# Mutating a minibinder against Pseudomonas RecX

The target is the Pseudomonas regulatory protein RecX, possibly a single domain of it. Its binding site is largely helical and rich in lysine and arginine, with several aromatic side chains among them.

Target sequence: MRLKAKKLKDRAGLEGYALWMLAQRDMTRHLVKQKLEGYAQDRGDIEPVLERMEVLGYLDDRRFTEVYVRSCRDNRGYGPTKIRMKLKEKGVPNNLIQEFLDEKDECWAQKARELRERRFGEAPVDMVEKNRQMSFLARRGYSFDQIKQSFLAAEDHLA

Starting 82-residue minibinder: GFTYAELVENMTENDVTLFGIVLDEVVEEVQEIAENVKEDADDLSEEEVERKIKERSKKRTKQLLDGFPEHLARAVEERLAQ

All structures and outcomes here are computed predictions, untested by experiment.

The binder's second helix initially lies along the site, with Ile21 and Val22 against hydrophobic target side chains and acidic residues facing basic ones. The following loop and third helix add further contacts. Each trial mutates the incumbent, the best design so far.

## Trial 1: Asn36Asp + Asp42Gly + Leu44Glu

Owing to these mutations, the predicted complex weakens. No reliable pose emerges. Binder Asp42 had rested on target Phe136 and paired with Arg140, which glycine cannot do. That loss is a plausible cause, since binder Asn36 only grazed target Arg76 and binder Leu44 had no lasting contact.

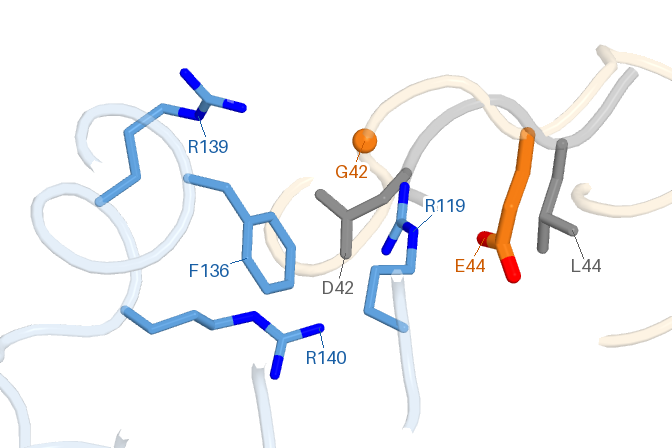
Asp42Gly and Leu44Glu near target Arg119, Phe136, Arg139 and Arg140, with old side chains gray, new ones orange and target residues blue. Only one of the repeated predictions is pictured each time, with dashes for its possible hydrogen bonds; the text counts only contacts that most of the models share.

## Trial 2: Ile21His + Glu28Met

With this pair in place, predicted binding is weaker than the incumbent's. The variant has no dependable placement. Polar histidine may fit poorly where binder Ile21 nestled against target Leu8, Tyr17 and Tyr39, while methionine cannot keep binder Glu28's salt bridge to target Lys35.

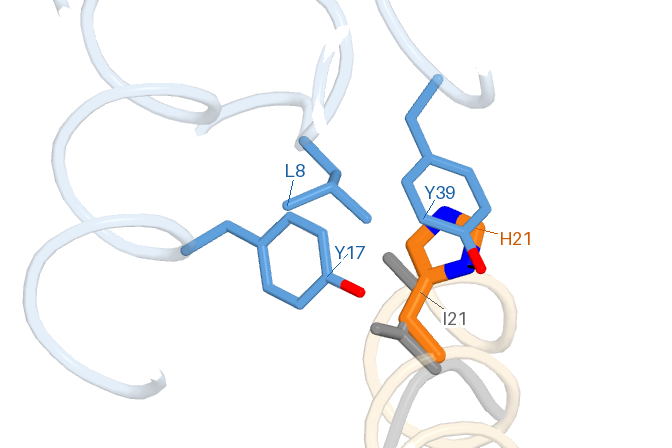
Ile21His beside target Leu8, Tyr17 and Tyr39.

## Trial 3: Gly20Ala + Glu28Arg + Glu39Gln

In simulations of the complex, this variant's predicted binding is less favorable than the incumbent's. Its pose is uncertain. Binder Glu28 had paired with target Lys35, and binder Glu39 with target Lys82 and Lys86, so reversing one charge and removing the other probably hurts. Binder Gly20 only brushed target Lys6.

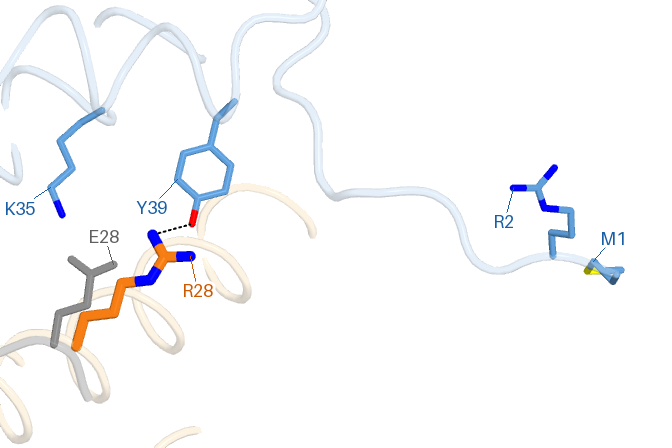
Glu28Arg with target Met1, Arg2, Lys35 and Tyr39.

## Trial 4: Asp24Pro + Arg60Gln

These mutations reduce predicted binding. No trustworthy pose results. Proline removes binder Asp24's salt bridge to target Lys6 and may distort the helix, perhaps outweighing any relief from removing binder Arg60's positive charge near target Arg25.

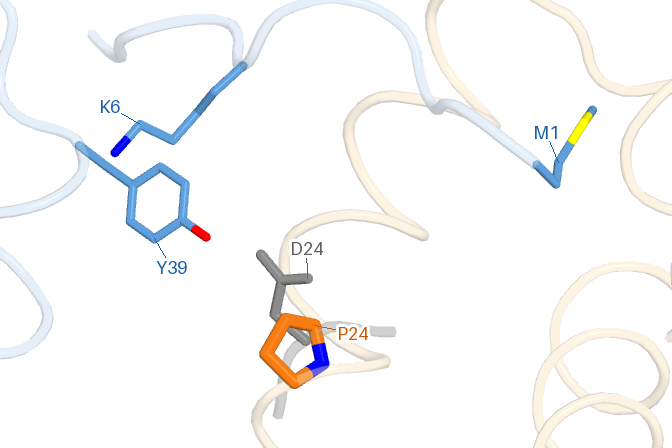
Asp24Pro with target Met1, Lys6 and Tyr39.

## Trial 5: Glu25Leu + Glu32Met

The modelled complex weakens owing to this pair. Its arrangement is unresolved. Binder Glu25 had lain against target Tyr17, Trp20 and Lys35, hydrogen bonding to the tyrosine and pairing with the lysine. Leucine could supply only the packing. Binder Glu32 had no stable partner.

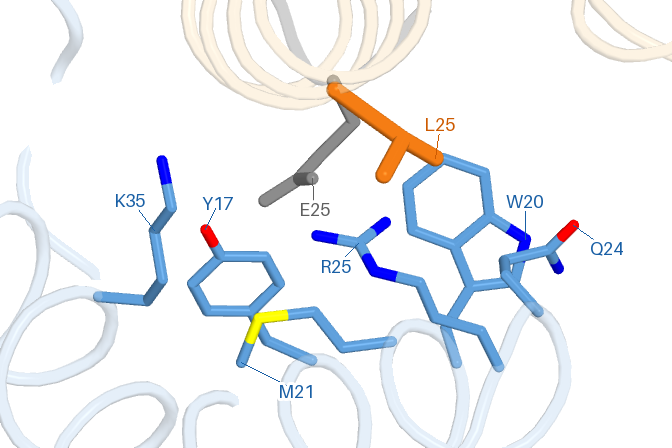
Glu25Leu among target Tyr17, Trp20, Met21, Gln24, Arg25 and Lys35.

## Trial 6: Gln31Tyr + Asp40Asn + Arg60His

With these mutations, expected binding is weaker than the incumbent's. The variant cannot be placed reliably. Binder Asp40 had paired with target Arg76 and hydrogen bonded to Tyr78 and Arg140, so its charge may be missed. Binder Gln31, which lacked a steady contact, and Arg60, near target Arg25, change too, leaving the cause open.

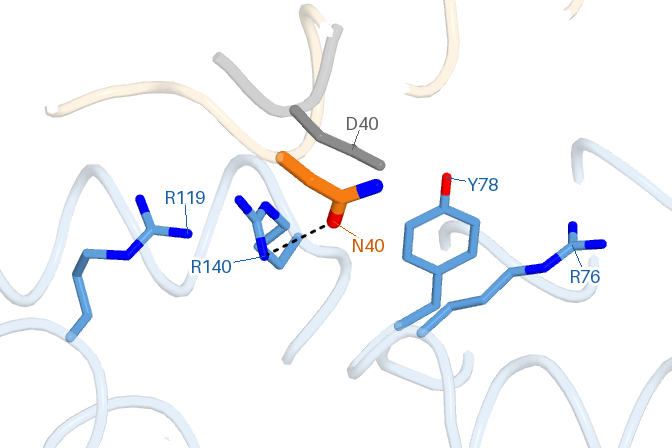
Asp40Asn with target Arg76, Tyr78, Arg119 and Arg140.

## Trial 7: Asp42Asn + Gln63Glu

Simulated binding is less favorable for this variant than for the incumbent. Its pose is doubtful. Asparagine keeps binder Asp42's size but cannot form its salt bridge with target Arg140, suggesting that charge matters here. Binder Gln63 merely skimmed target Gln24.

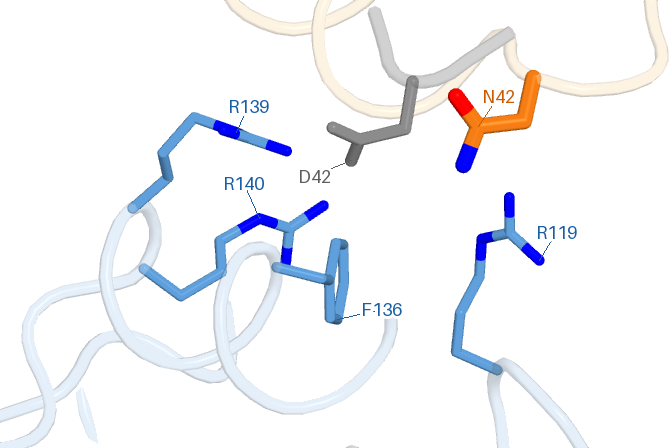
Asp42Asn near target Arg119, Phe136, Arg139 and Arg140.

## Trial 8: Glu13Gln + Thr17Ile + Asp40Phe

The predicted effect of this trio is to reduce binding. No convincing pose appears. Binder Glu13 and Asp40 give up the charges that paired with target Lys9 and Arg76, a likely cost. Isoleucine also adds bulk where binder Thr17 met target Lys6, Lys7 and Leu8.

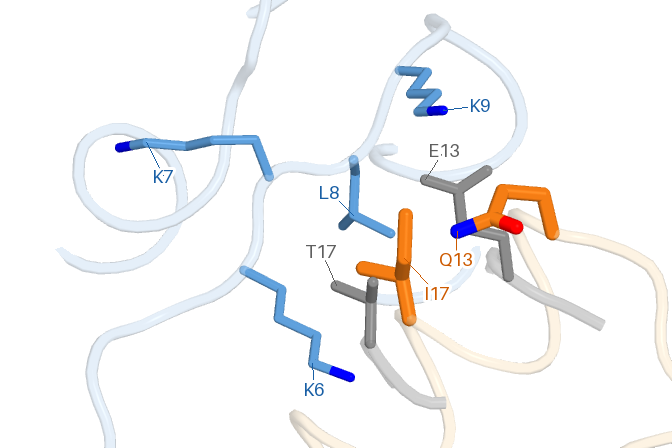
Thr17Ile and Glu13Gln along target Lys6, Lys7, Leu8 and Lys9.

## Trial 9: Glu29Gln + Val30Asn

Owing to this pair, the predicted complex strengthens greatly. Binder Gln29 rests against target Arg25 in place of glutamate's salt bridge, while position 30 remains without a steady contact.

The pose shifts. Binder Glu25 now pairs with target Arg25, binder Ile21 reaches target Trp20, and binder Gly20 makes a backbone hydrogen bond with target Tyr39. Binder Asp24's bridge to target Lys6 and binder Glu25's hydrogen bond to target Tyr17 disappear. Reseating may explain the gain, though neither mutation is tested alone. Both carry forward.

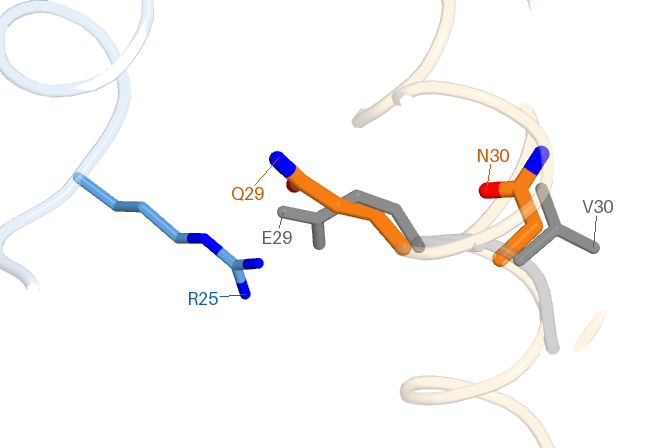
Glu29Gln and Val30Asn with target Arg25.

## Trial 10: Glu13Lys + Asp42Asn + Arg60Glu

With these in place, predicted binding is far weaker than the incumbent's. No reliable pose remains. Lysine puts a positive charge where binder Glu13 paired with target Lys6 and Lys9, probably causing repulsion. Also removed are binder Asp42's charge, which faced target Arg140, and binder Arg60, which hydrogen bonded to target Gln24's backbone.

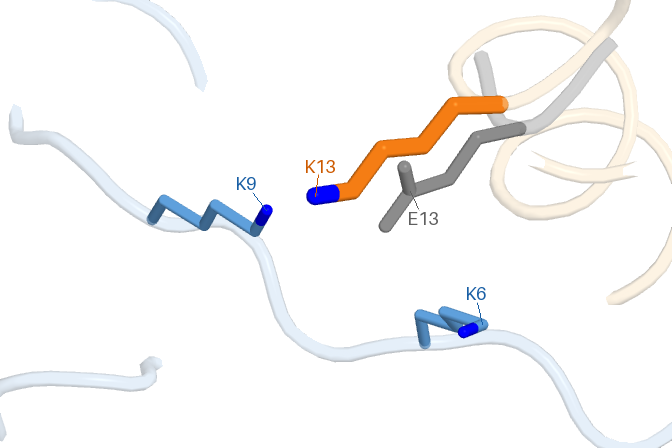
Glu13Lys near target Lys6 and Lys9, with the variant superimposed on the earlier design's pose.

## Trial 11: Val22Phe + Glu25Asp

This variant is predicted to bind less favorably than the incumbent. Both new residues still touch target Trp20, and binder Asp25 keeps the bridges to target Arg25 and Lys35. However, the pose moves, separating binder Ile21 from target Trp20 and binder Glu32 from target Arg25. Side-chain size may therefore matter even when chemistry is conserved.

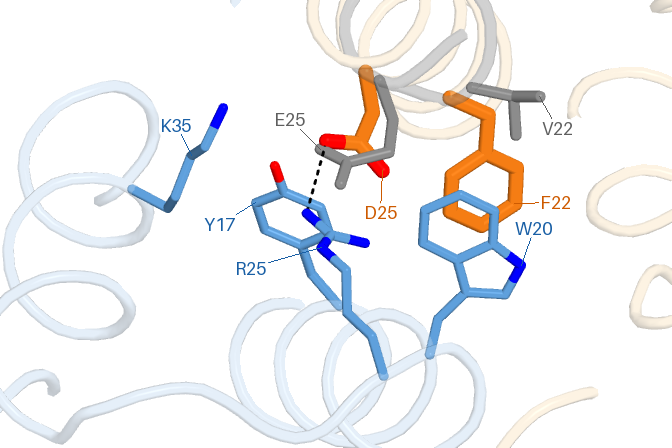
Glu25Asp and Val22Phe with target Tyr17, Trp20, Arg25 and Lys35.

## Trial 12: Gln29Ser + Asn36Ala + Leu64Ile

What these mutations do to predicted binding is reduce it. The shorter binder Ser29 and Ala36 only graze target Arg25 and Arg76, respectively, where their predecessors packed. Binder position 64 trades target Gln24 for Trp20. Looser packing is a possible explanation.

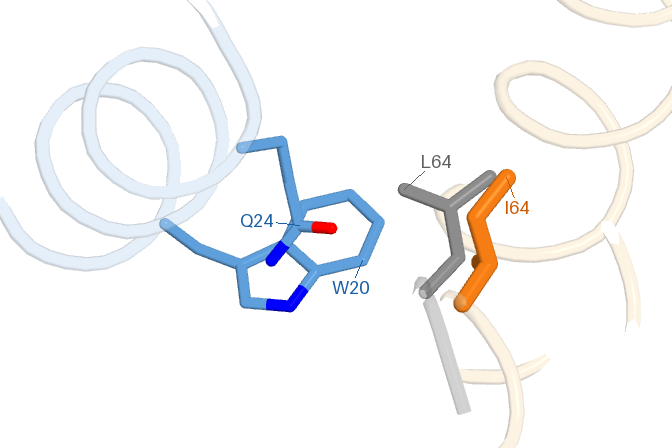
Leu64Ile beside target Trp20 and Gln24.

## Trial 13: Gln29Met + Arg60Phe + Arg79Leu

Owing to this trio, the computed complex weakens. Binder Met29 extends its packing from target Arg25 to Trp20 and Gln24, but binder Phe60 loses arginine's hydrogen bond to target Gln24's backbone. Position 79 stays off the interface. Binder Glu25 also exchanges target Arg25 for Tyr17, so the added hydrophobic contact apparently fails to offset the rearrangement.

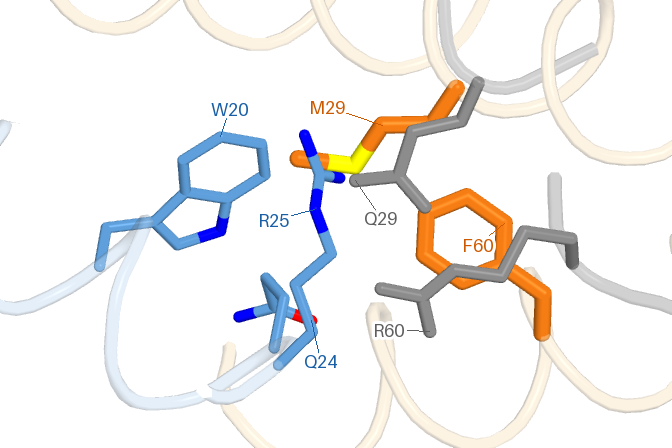
Gln29Met and Arg60Phe with target Trp20, Gln24 and Arg25.

## Trial 14: Glu39Phe + Arg79Gln

With this pair, expected binding is much weaker than the incumbent's. Binder Phe39 still lies against target Lys82, but loses glutamate's salt bridges to Lys82 and Lys86 and its hydrogen bond to Tyr78. Binder Asn36 also stops packing against target Arg76. Since binder Gln79 only brushes target Met1, the missing carboxylate is the likelier cause.

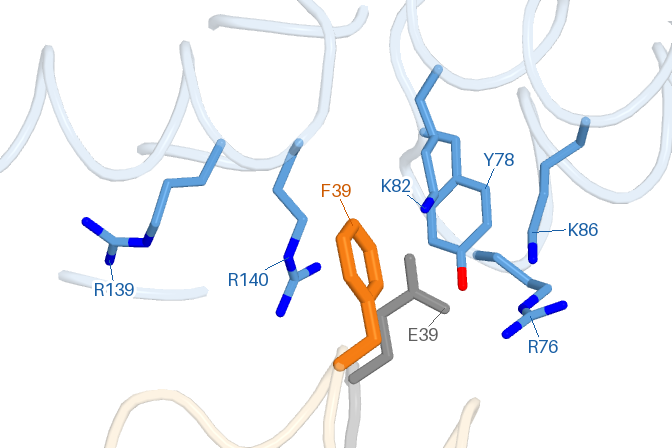
Glu39Phe with target Arg76, Tyr78, Lys82, Lys86, Arg139 and Arg140.

## Trial 15: Phe19Val + Lys38Arg

Simulated binding is more favorable for this variant than for the incumbent. Binder Val19 gives up phenylalanine's contact with target Leu3, and position 38 has no steady partner before or after. The pose shifts, bringing binder Phe2, Leu7 and Met11 onto target Leu19, Trp20 and Leu8, respectively, while binder Thr17 leaves target Leu8. The benefit seems indirect. Both mutations are retained.

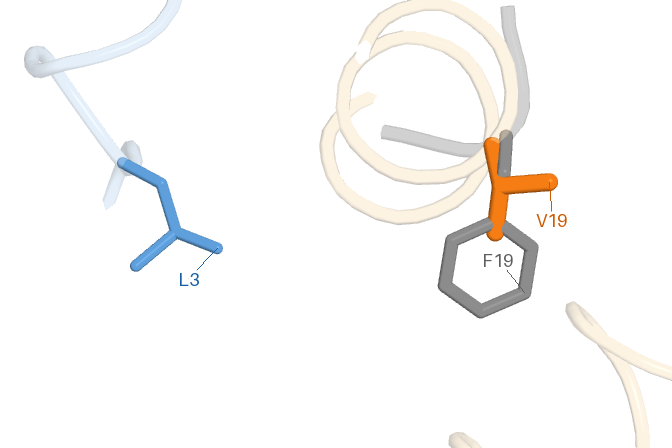
Phe19Val with target Leu3.

## Trial 16: Leu44Glu + Ala75Thr

The predicted effect of this pair is to reduce binding. Neither position holds a steady target contact before or after, so local contacts offer no explanation. In the shifted pose, binder Asn14 and Thr17 replace Met11 against target Leu8, and binder Glu13 loses a hydrogen bond to target Lys9's backbone.

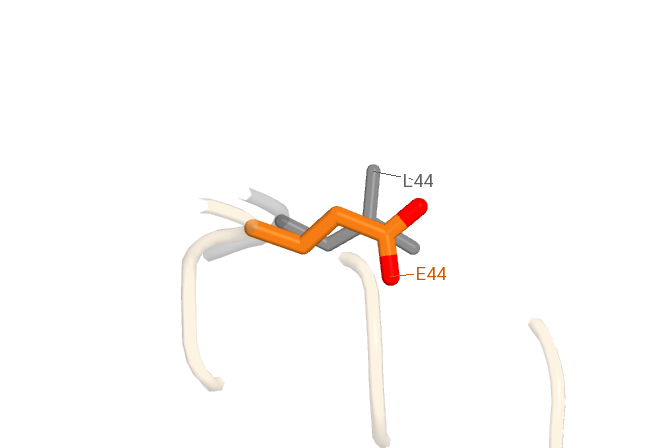
Leu44Glu, with no target residue near enough to draw.

## Trial 17: Asn36Asp + Phe68Tyr + Pro69Val

Owing to these mutations, the predicted complex strengthens greatly. Binder Asp36 only grazes target Arg76, where asparagine packed. Position 68 still skims target Trp20, and position 69 has no steady contact.

Elsewhere, binder Glu13 gains a salt bridge to target Lys9, and binder Asn14 meets target Leu8 and the Lys9 backbone, while the packing gained by binder Phe2, Leu7 and Met11 in trial 15 lapses. Replacing proline might regularize the third helix, but no mutation can be credited individually. All three are kept.

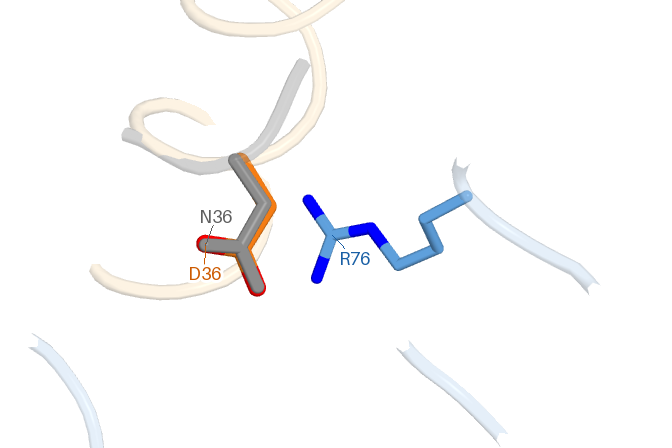
Asn36Asp with target Arg76.

## The final design

The best design overall is that of trial 17, carrying Phe19Val + Glu29Gln + Val30Asn + Asn36Asp + Lys38Arg + Phe68Tyr + Pro69Val. It is predicted to bind far better than the start, with a confidently modelled interface.

Final sequence: GFTYAELVENMTENDVTLVGIVLDEVVEQNQEIAEDVREDADDLSEEEVERKIKERSKKRTKQLLDGYVEHLARAVEERLAQ

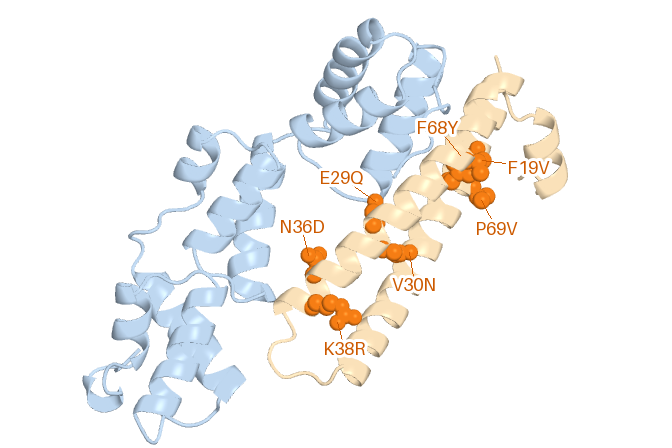
The final complex, with the target pale blue, the binder pale orange and side chains that differ from the start as orange spheres.

## What RecX wants from a binder

The predictions favor carboxylates facing the target's basic residues. Binder Glu13 and Asp24 meet target Lys9 and Lys6, while binder Glu25, Glu28 and Glu32 cover target Arg25 and Lys35. Farther along, binder Glu39 pairs with target Lys82 and Lys86, and binder Asp40, Asp42 and Asp43 with target Arg76, Arg139 and Arg119, respectively.

They also favor aliphatic side chains at binder Leu18, Ile21, Val22 and Leu64, against the patch formed by target Leu8, Tyr17, Trp20 and Tyr39. Neutral polar residues fit at binder Asn14 and Thr17, beside target Leu8, and at Gln29, where the preferred designs lack an acid despite facing target Arg25.

Because mutations always come in groups, individual preferences remain inferences. The predictions argue against neutralizing or reversing the acids at binder positions 13, 25, 28, 39, 40 and 42, putting proline in the second helix, or placing histidine at 21. Positions with little target contact remain worth exploring, since changes there accompany both gains and losses in predicted binding.